Target, a DUF4625 domain-containing protein from a Bacteroidota bacterium: MKKFIPLISILTIIAFSCAKDQKATIRFCDFISLNEPCIGESTEFPVKSKVWVLLKLNTPSNGETITGNLYALNGNKKVFIGAQDFKLDPGESYAIDYMVFNDRGEFMVEFINEEGNSLVKKRIKIL

Starting design, a 65-residue minibinder: PREKYRLNADEFRELQRLSEGRVFFAIRIREDEDGNLVFNVFVREEPPAEARAFLERFRVRDAAQ

The predicted pose of the binder on its target:
């Protein structure tokens, strides 16, 4: 075996070992359907429109409560806007709700478990 | 208070048809033992009349309200 293979493998292993941050996904949609759940997926939406927020858990719920946090972003600063709790039944993997943003700007939606750990966060721009 | 309703996939498809493109609910989805989808629907705004009449057939009586 050639000596160069170990170096490539080391880089691959390091990158593979570091991929672990999110335990869920967020998608922002114009419309929800049964077949393709997120239609008109985007990270930019008009002010005062209804935006579907689709949370998909990588592991089905154990029946815990998840907290959704909303922040306004101003440069490098996050400004807490509000939070909402979501009680899930055991086995639920999708939580889908809609939001209306009354102000233009950049925001971040973050979901947190009962232990205070961030499950996922995603930015959305309101035009 | 939020009302909760439990639908299968066919019933959810009918709800969407009766909703006529209006957005008034939140959804939780799980898969049952047989692989069938179970939709827990939570009303957030007053539904269209036909949608409300349909939903009332599937109302869940619990603390989710």
């Amino acid at each position: 075996m050639k000596k160069f293979i170990p170096l490539i493998s080391i880089l691959t292993i390091i990158a593979f070992s570091c991929a672990k941050d999110q335990k869920a996904t967020i998608r922002f949609c114009d419309f929800i359907s049964l077949n393709e759940p997120c239609i008109g997926e985007s990270t930019e939406f008009p002010v005062k429109s209804k935006v579907w927020v689709l949370l998909k858990l990588n592991t089905p719920s154990n029946g815990e409560t998840i907290t959704g946090n909303l922040y306004a972003l101003n440069g490098n600063k996050k400004v807490f806007i509000g939070a909402q709790d979501f009680k899930l039944d055991p086995g639920e993997s999708y939580a889908i709700d809609y939001m209306v943003f009354n102000d233009r700007g950049e925001f971040m939606v973050e979901f947190i478990n009962e232990e205070g750990n961030s499950l996922v966060k995603k930015r959305i721009k309101i035009l | 208070p939020r009302e909760k309703y439990r639908l299968n996939a066919d019933e959810f498809r009918e709800l969407q048809r009766l909703s006529e493109g209006r957005v008034f609910f939140a959804i939780r989805i799980r898969e049952d033992e047989d692989g069938n989808l179970v939709f827990n629907v939570f009303v957030r705004e007053e539904p269209p009349a036909e949608a409300r009449a349909f939903l009332e057939r599937f109302r869940v009586r619990d603390a989710a309200q």

The site is an exposed strand of the target, Ser93 to Tyr98, with its neighboring strands and loops. The binder's second strand pairs with it through backbone hydrogen bonds, while the binder's first helix lies over target Ile32 and Leu34. At one end of the site are target Lys50, Trp52 and Asp97, and at the other an acidic loop carrying Asp89 and Glu92. All structures and effects here come from computation, with no experimental measurement.

## Mutant 1

F24I, A26V and F39R together are predicted to be severely damaging. No reliable complex emerges. In the starting design, binder Phe24 grazes target Tyr98, Ala26 rests against target Asp97, and Phe39 covers target Leu34. A charge beside that leucine is a plausible liability, though any of the three could be responsible.

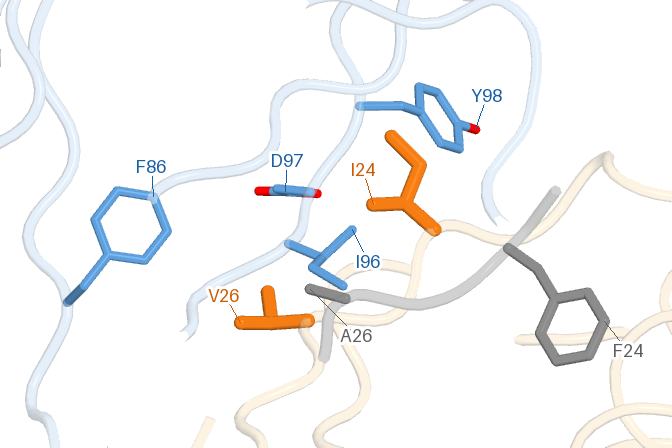
A26V and F24I near target Ile96, Asp97 and Tyr98, with old side chains gray, new ones orange and target residues blue. In every panel, a dashed line is a polar contact in that particular model; the text follows the consensus of the predictions, so the two can differ.

## Mutant 2

Y5F with R44K scores above the starting design and becomes the running best. Binder position 5 makes no lasting contact either way. In a binder loop, Lys44 reproduces the arginine's salt bridge to target Asp97 and its packing and backbone hydrogen bond with target Tyr98. These unchanged contacts do not explain the gain.

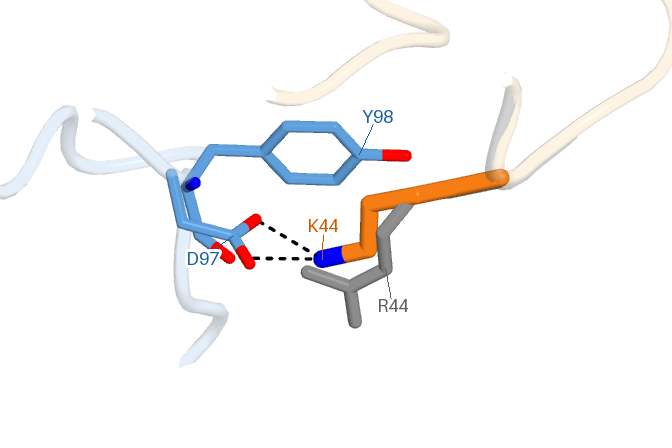
R44K beside target Asp97 and Tyr98.

## Mutant 3

V23M, A26I and R30E score far below the running best. The model cannot place this binder with confidence. Val23 normally sits against target Lys50, Trp52 and Tyr98, and Arg30 against target Gly91 and Glu92. Glutamate may be repelled by that acidic loop, and isoleucine may crowd target Asp97.

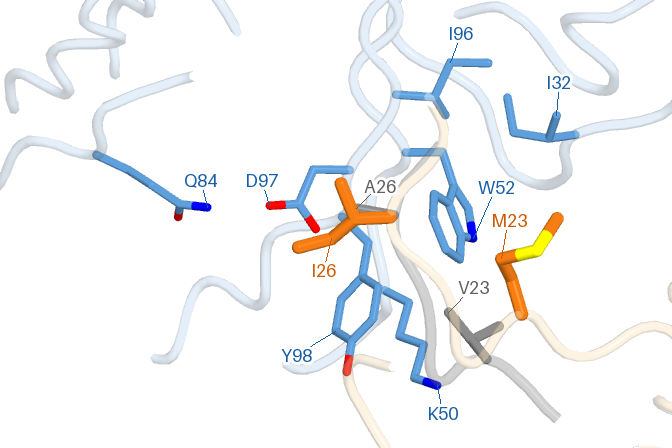
V23M and A26I with target Lys50, Trp52, Asp97 and Tyr98.

## Mutant 4

The charge reversals R13E and E45R are predicted to be strongly damaging. Binder position 13, in the first helix, still touches target Leu34. Glu45, however, gives up its salt bridge to target Lys50 and its hydrogen bond to target Tyr98, which the arginine only brushes. Replacing the lysine's partner with a like charge is the likelier cause.

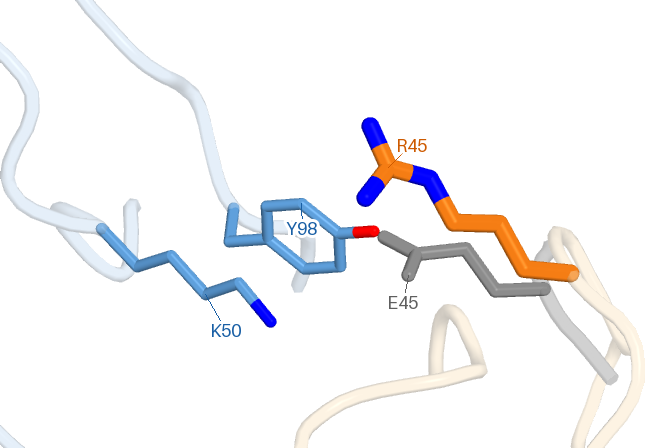
E45R with target Lys50 and Tyr98.

## Mutant 5

With F25L, R28K and R30V, the design falls far below the running best. Its placement is uncertain. All three lie in the binder's pairing strand, where Arg28 stretches across target Phe86, Leu88, Glu92 and Ala95. Lysine keeps the charge but lacks the flat guanidinium group, which may matter on this surface.

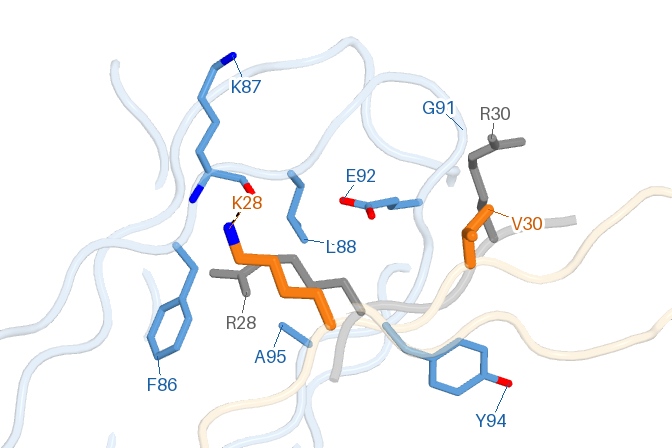
R28K and R30V with target Phe86, Leu88, Glu92 and Ala95.

## Mutant 6

V23M, F58H and A64E are predicted to be advantageous, and all three carry forward. Binder Met23 keeps the backbone hydrogen bond to target Lys50 and nestles among Lys50, Trp52 and Tyr98, where a flexible nonpolar chain may fit well. Positions 58 and 64 make no lasting contact, and binder Arg6 loses its salt bridge to target Asp89, so the source of the gain is unclear. Evidently V23M alone does not account for mutant 3.

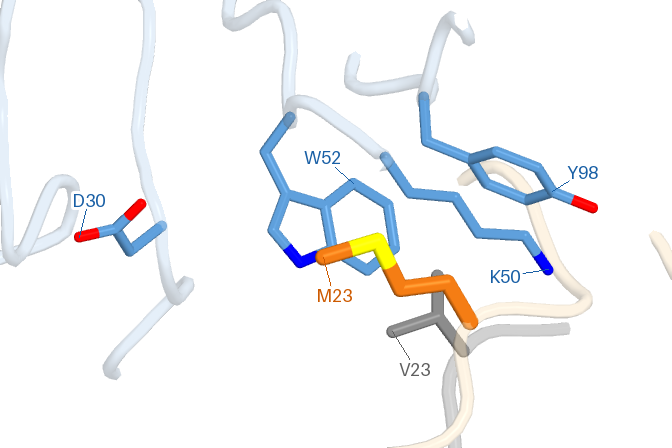
V23M among target Lys50, Trp52 and Tyr98.

## Mutant 7

For M23A, R28V and N40I, the prediction is heavy damage. No dependable binding mode appears. Two of the binder's long side chains are shortened, and isoleucine cannot supply the hydrogen bond that Asn40, in the third strand, makes to target Glu92.

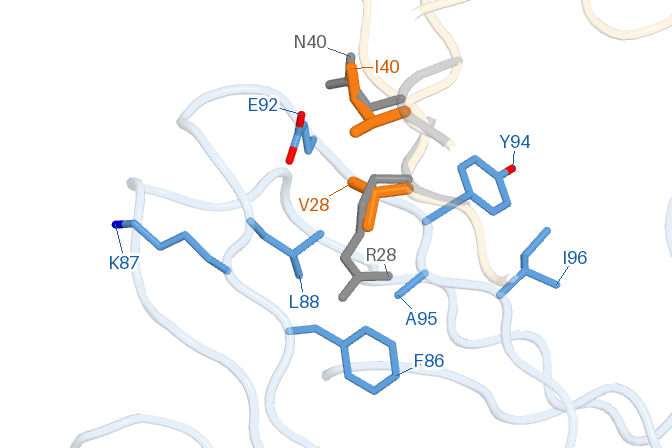
R28V and N40I near target Phe86, Leu88 and Glu92.

## Mutant 8

A9F, F24L and R28Y score far below the running best. Binder Phe9 settles against target Leu34, and Leu24 makes no lasting contact. Tyr28 covers target Phe86, Leu88 and Ala95 but misses Glu92. Elsewhere, binder Met23 leaves target Lys50 and Gln16 loses its hydrogen bond to target Ile32. The few new contacts apparently fail to compensate.

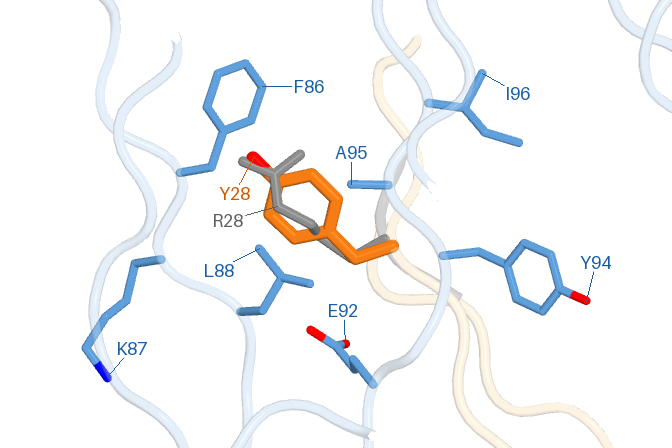
R28Y with target Phe86, Leu88, Glu92 and Ala95.

## Mutant 9

K4Y, Q16Y and R28V are predicted to be very damaging. The complex is too uncertain to read. Tyrosine removes the charge with which binder Lys4 pairs with target Asp89, a bulky ring replaces Gln16 beside target Ile32, and valine probably lacks the reach of Arg28.

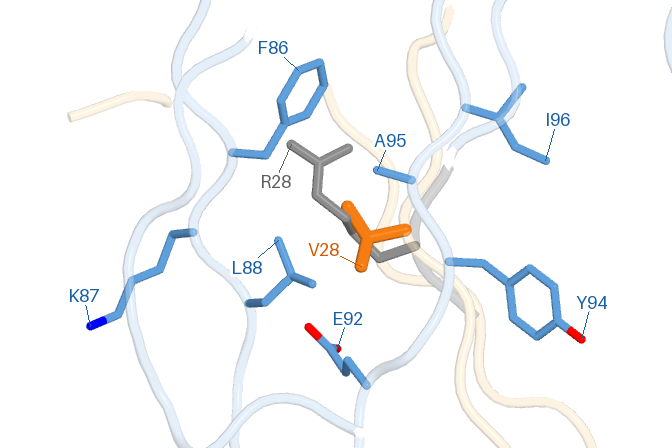
R28V near target Phe86, Leu88, Glu92 and Ala95.

## Mutant 10

M23S, F25S and K44Y leave the design far below the running best. No convincing docked structure results. The serines strip away nonpolar surface that the binder lays against target Trp52, and tyrosine cannot form a salt bridge with target Asp97.

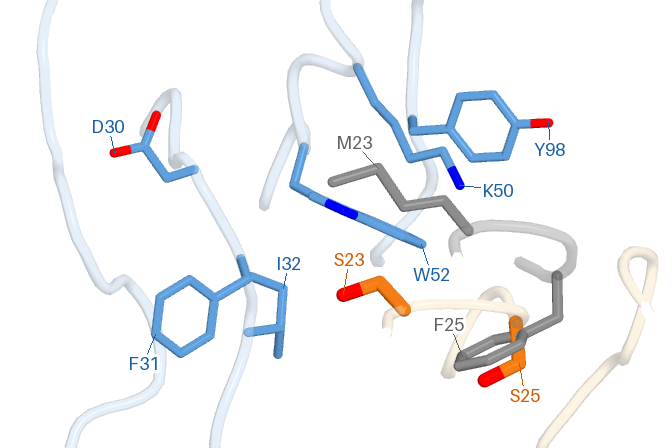
M23S and F25S near target Lys50, Trp52 and Tyr98.

## Mutant 11

E20Q, M23G and I27L are predicted to be damaging, though less severely. Binder position 20 stays uninvolved, and Leu27 preserves the strand pairing with target Ile96. Gly23 retains the backbone hydrogen bond to target Lys50 but has no side chain to set against Trp52 and Tyr98, a likely cost. Binder Arg28 also slips off target Leu88.

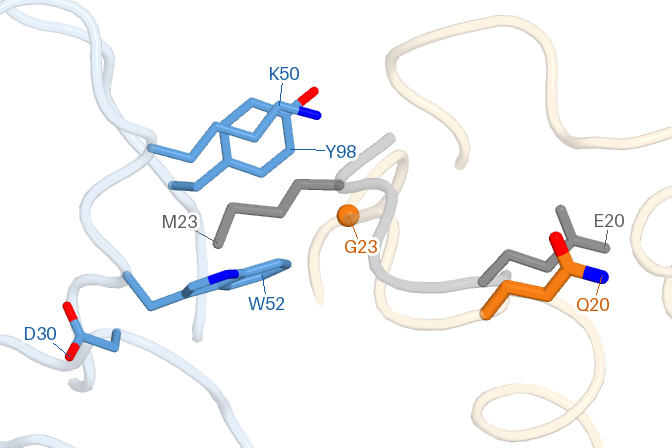
M23G and E20Q with target Lys50, Trp52 and Tyr98.

## Mutant 12

A9L, M23K and F24Y score far lower than the running best. Binder Leu9 reaches target Leu34, while Tyr24 finds no steady partner. Lys23 abandons the methionine's site for target Phe31, perhaps repelled by target Lys50. Binder Phe25 and Ile27 also lose their packing against target Trp52 and Ile96.

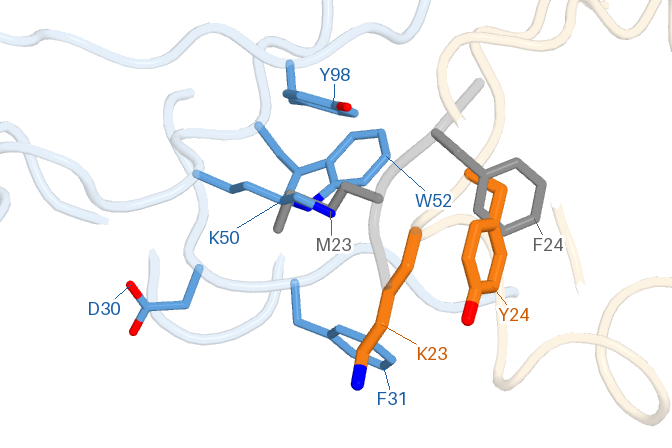
M23K and F24Y with target Phe31, Lys50, Trp52 and Tyr98.

## Mutant 13

A9D, K44R and E45L are predicted to do major damage. The binder shifts, and its Asp9 forms hydrogen bonds to target Ser33 and the Leu34 backbone. Arg44 keeps only its salt bridge to target Asp97, while Leu45 and Met23 both lose target Lys50. Since arginine serves at 44 in the starting design, the other two mutations are more suspect.

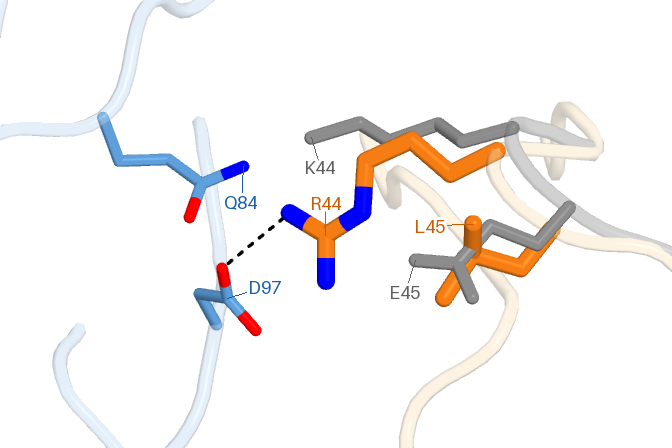
K44R and E45L with target Gln84 and Asp97, the old binder laid onto the new pose.

## Mutant 14

M23L, N40Q and E45F score far below the running best. The model finds no trustworthy arrangement. The first two are conservative changes, whereas phenylalanine at binder position 45 removes the acid facing target Lys50, as in mutants 4 and 13.

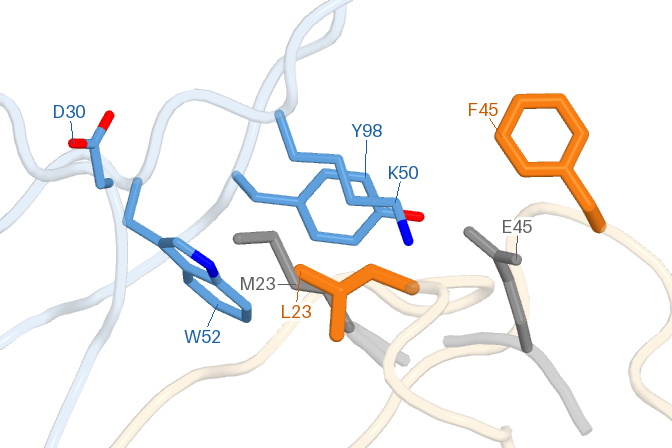
M23L and E45F near target Lys50, Trp52 and Tyr98.

## Mutant 15

Q16D, R28I and F39Y are predicted to be highly damaging. Their contacts cannot be reliably modelled. The binder gains a charge near target Ile32 and a hydroxyl near target Leu34, both nonpolar residues, and again loses the long side chain of Arg28.

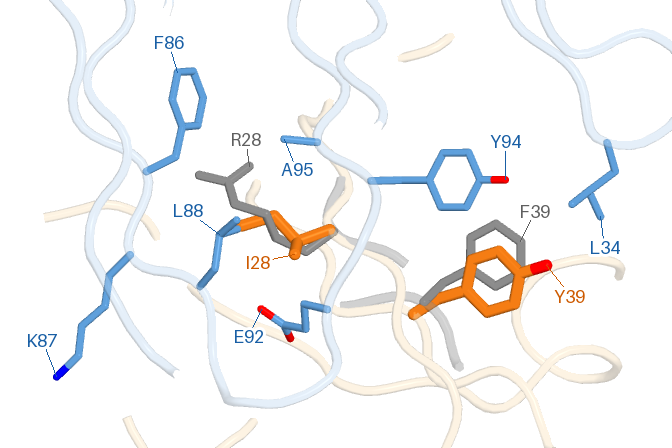
R28I and F39Y near target Leu34, Phe86, Leu88 and Glu92.

## Mutant 16

Q16L, A26S and I27V score above the running best and replace it. Binder Leu16 trades a hydrogen bond for packing against target Ile32 and Ser33. Ser26 stays against target Asp97, and Val27 remains paired with target Ile96. Binder Phe25 now reaches target Ile32, and Ala9 takes over from Phe12 at target Leu34. Better nonpolar coverage may explain the gain, although no mutation is tested alone.

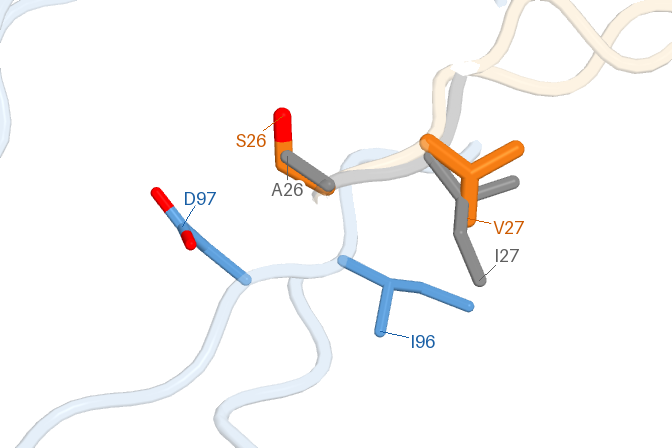
I27V and A26S against target Ile96 and Asp97.

## Mutant 17

K4A, E31L and E45D are predicted to be damaging. Binder Ala4 loses the salt bridge to target Asp89, and position 31 still only skims target Gly91. Asp45 keeps the hydrogen bond to target Tyr98 but seems too short to reach Lys50. Either lost salt bridge could contribute.

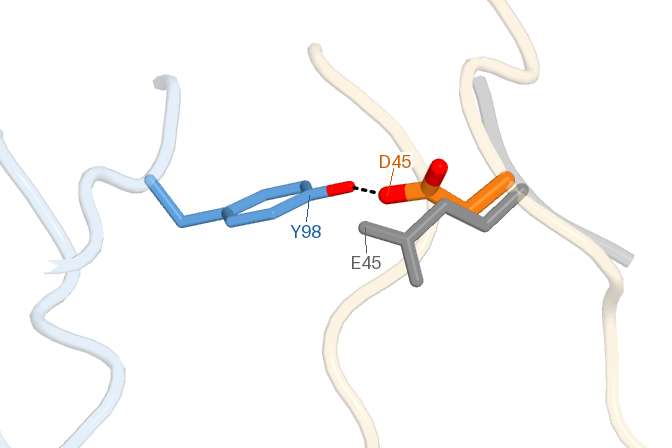
E45D beside target Tyr98, the old binder laid onto the new pose.

## What the target wants

The best design overall is mutant 16, which scores far above the start and has a confidently predicted interface. It carries Y5F, Q16L, V23M, A26S, I27V, R44K, F58H and A64E.

Final sequence: PREKFRLNADEFRELLRLSEGRMFFSVRIREDEDGNLVFNVFVKEEPPAEARAFLERHRVRDAEQ

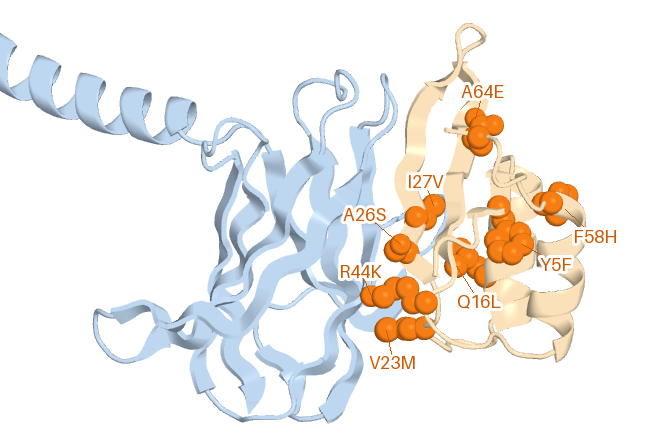
The final complex, with the target pale blue, the binder pale orange and side chains that differ from the start as orange spheres.

Because the mutations come in groups, the preferences at single positions are inferences. The predictions favor a binder strand whose residues 27 and 29 pair with target Ile96 and Ser93/Tyr94. Position 26 appears to need a small side chain, alanine or serine. Arginine is favored at 28, spanning target Phe86, Leu88, Glu92 and Ala95, and every mutant replacing it scores far lower.

Nonpolar contacts flank this strand. Binder Met23 and Phe25 cover target Trp52, Leu16 meets target Ile32, and Ala9, Phe39 and Arg13 surround target Leu34. The favored polar groups complement the target: Glu45 for its Lys50 and Tyr98, lysine or arginine at 44 for its Asp97, and Lys4 and Asn40 for its acidic loop.

The predictions argue against branched side chains at binder position 26, tiny or positive ones at 23, and shortening, neutralizing or reversing the acid at 45. They also discourage seeking new contacts near target Leu34 at the expense of those around target Lys50.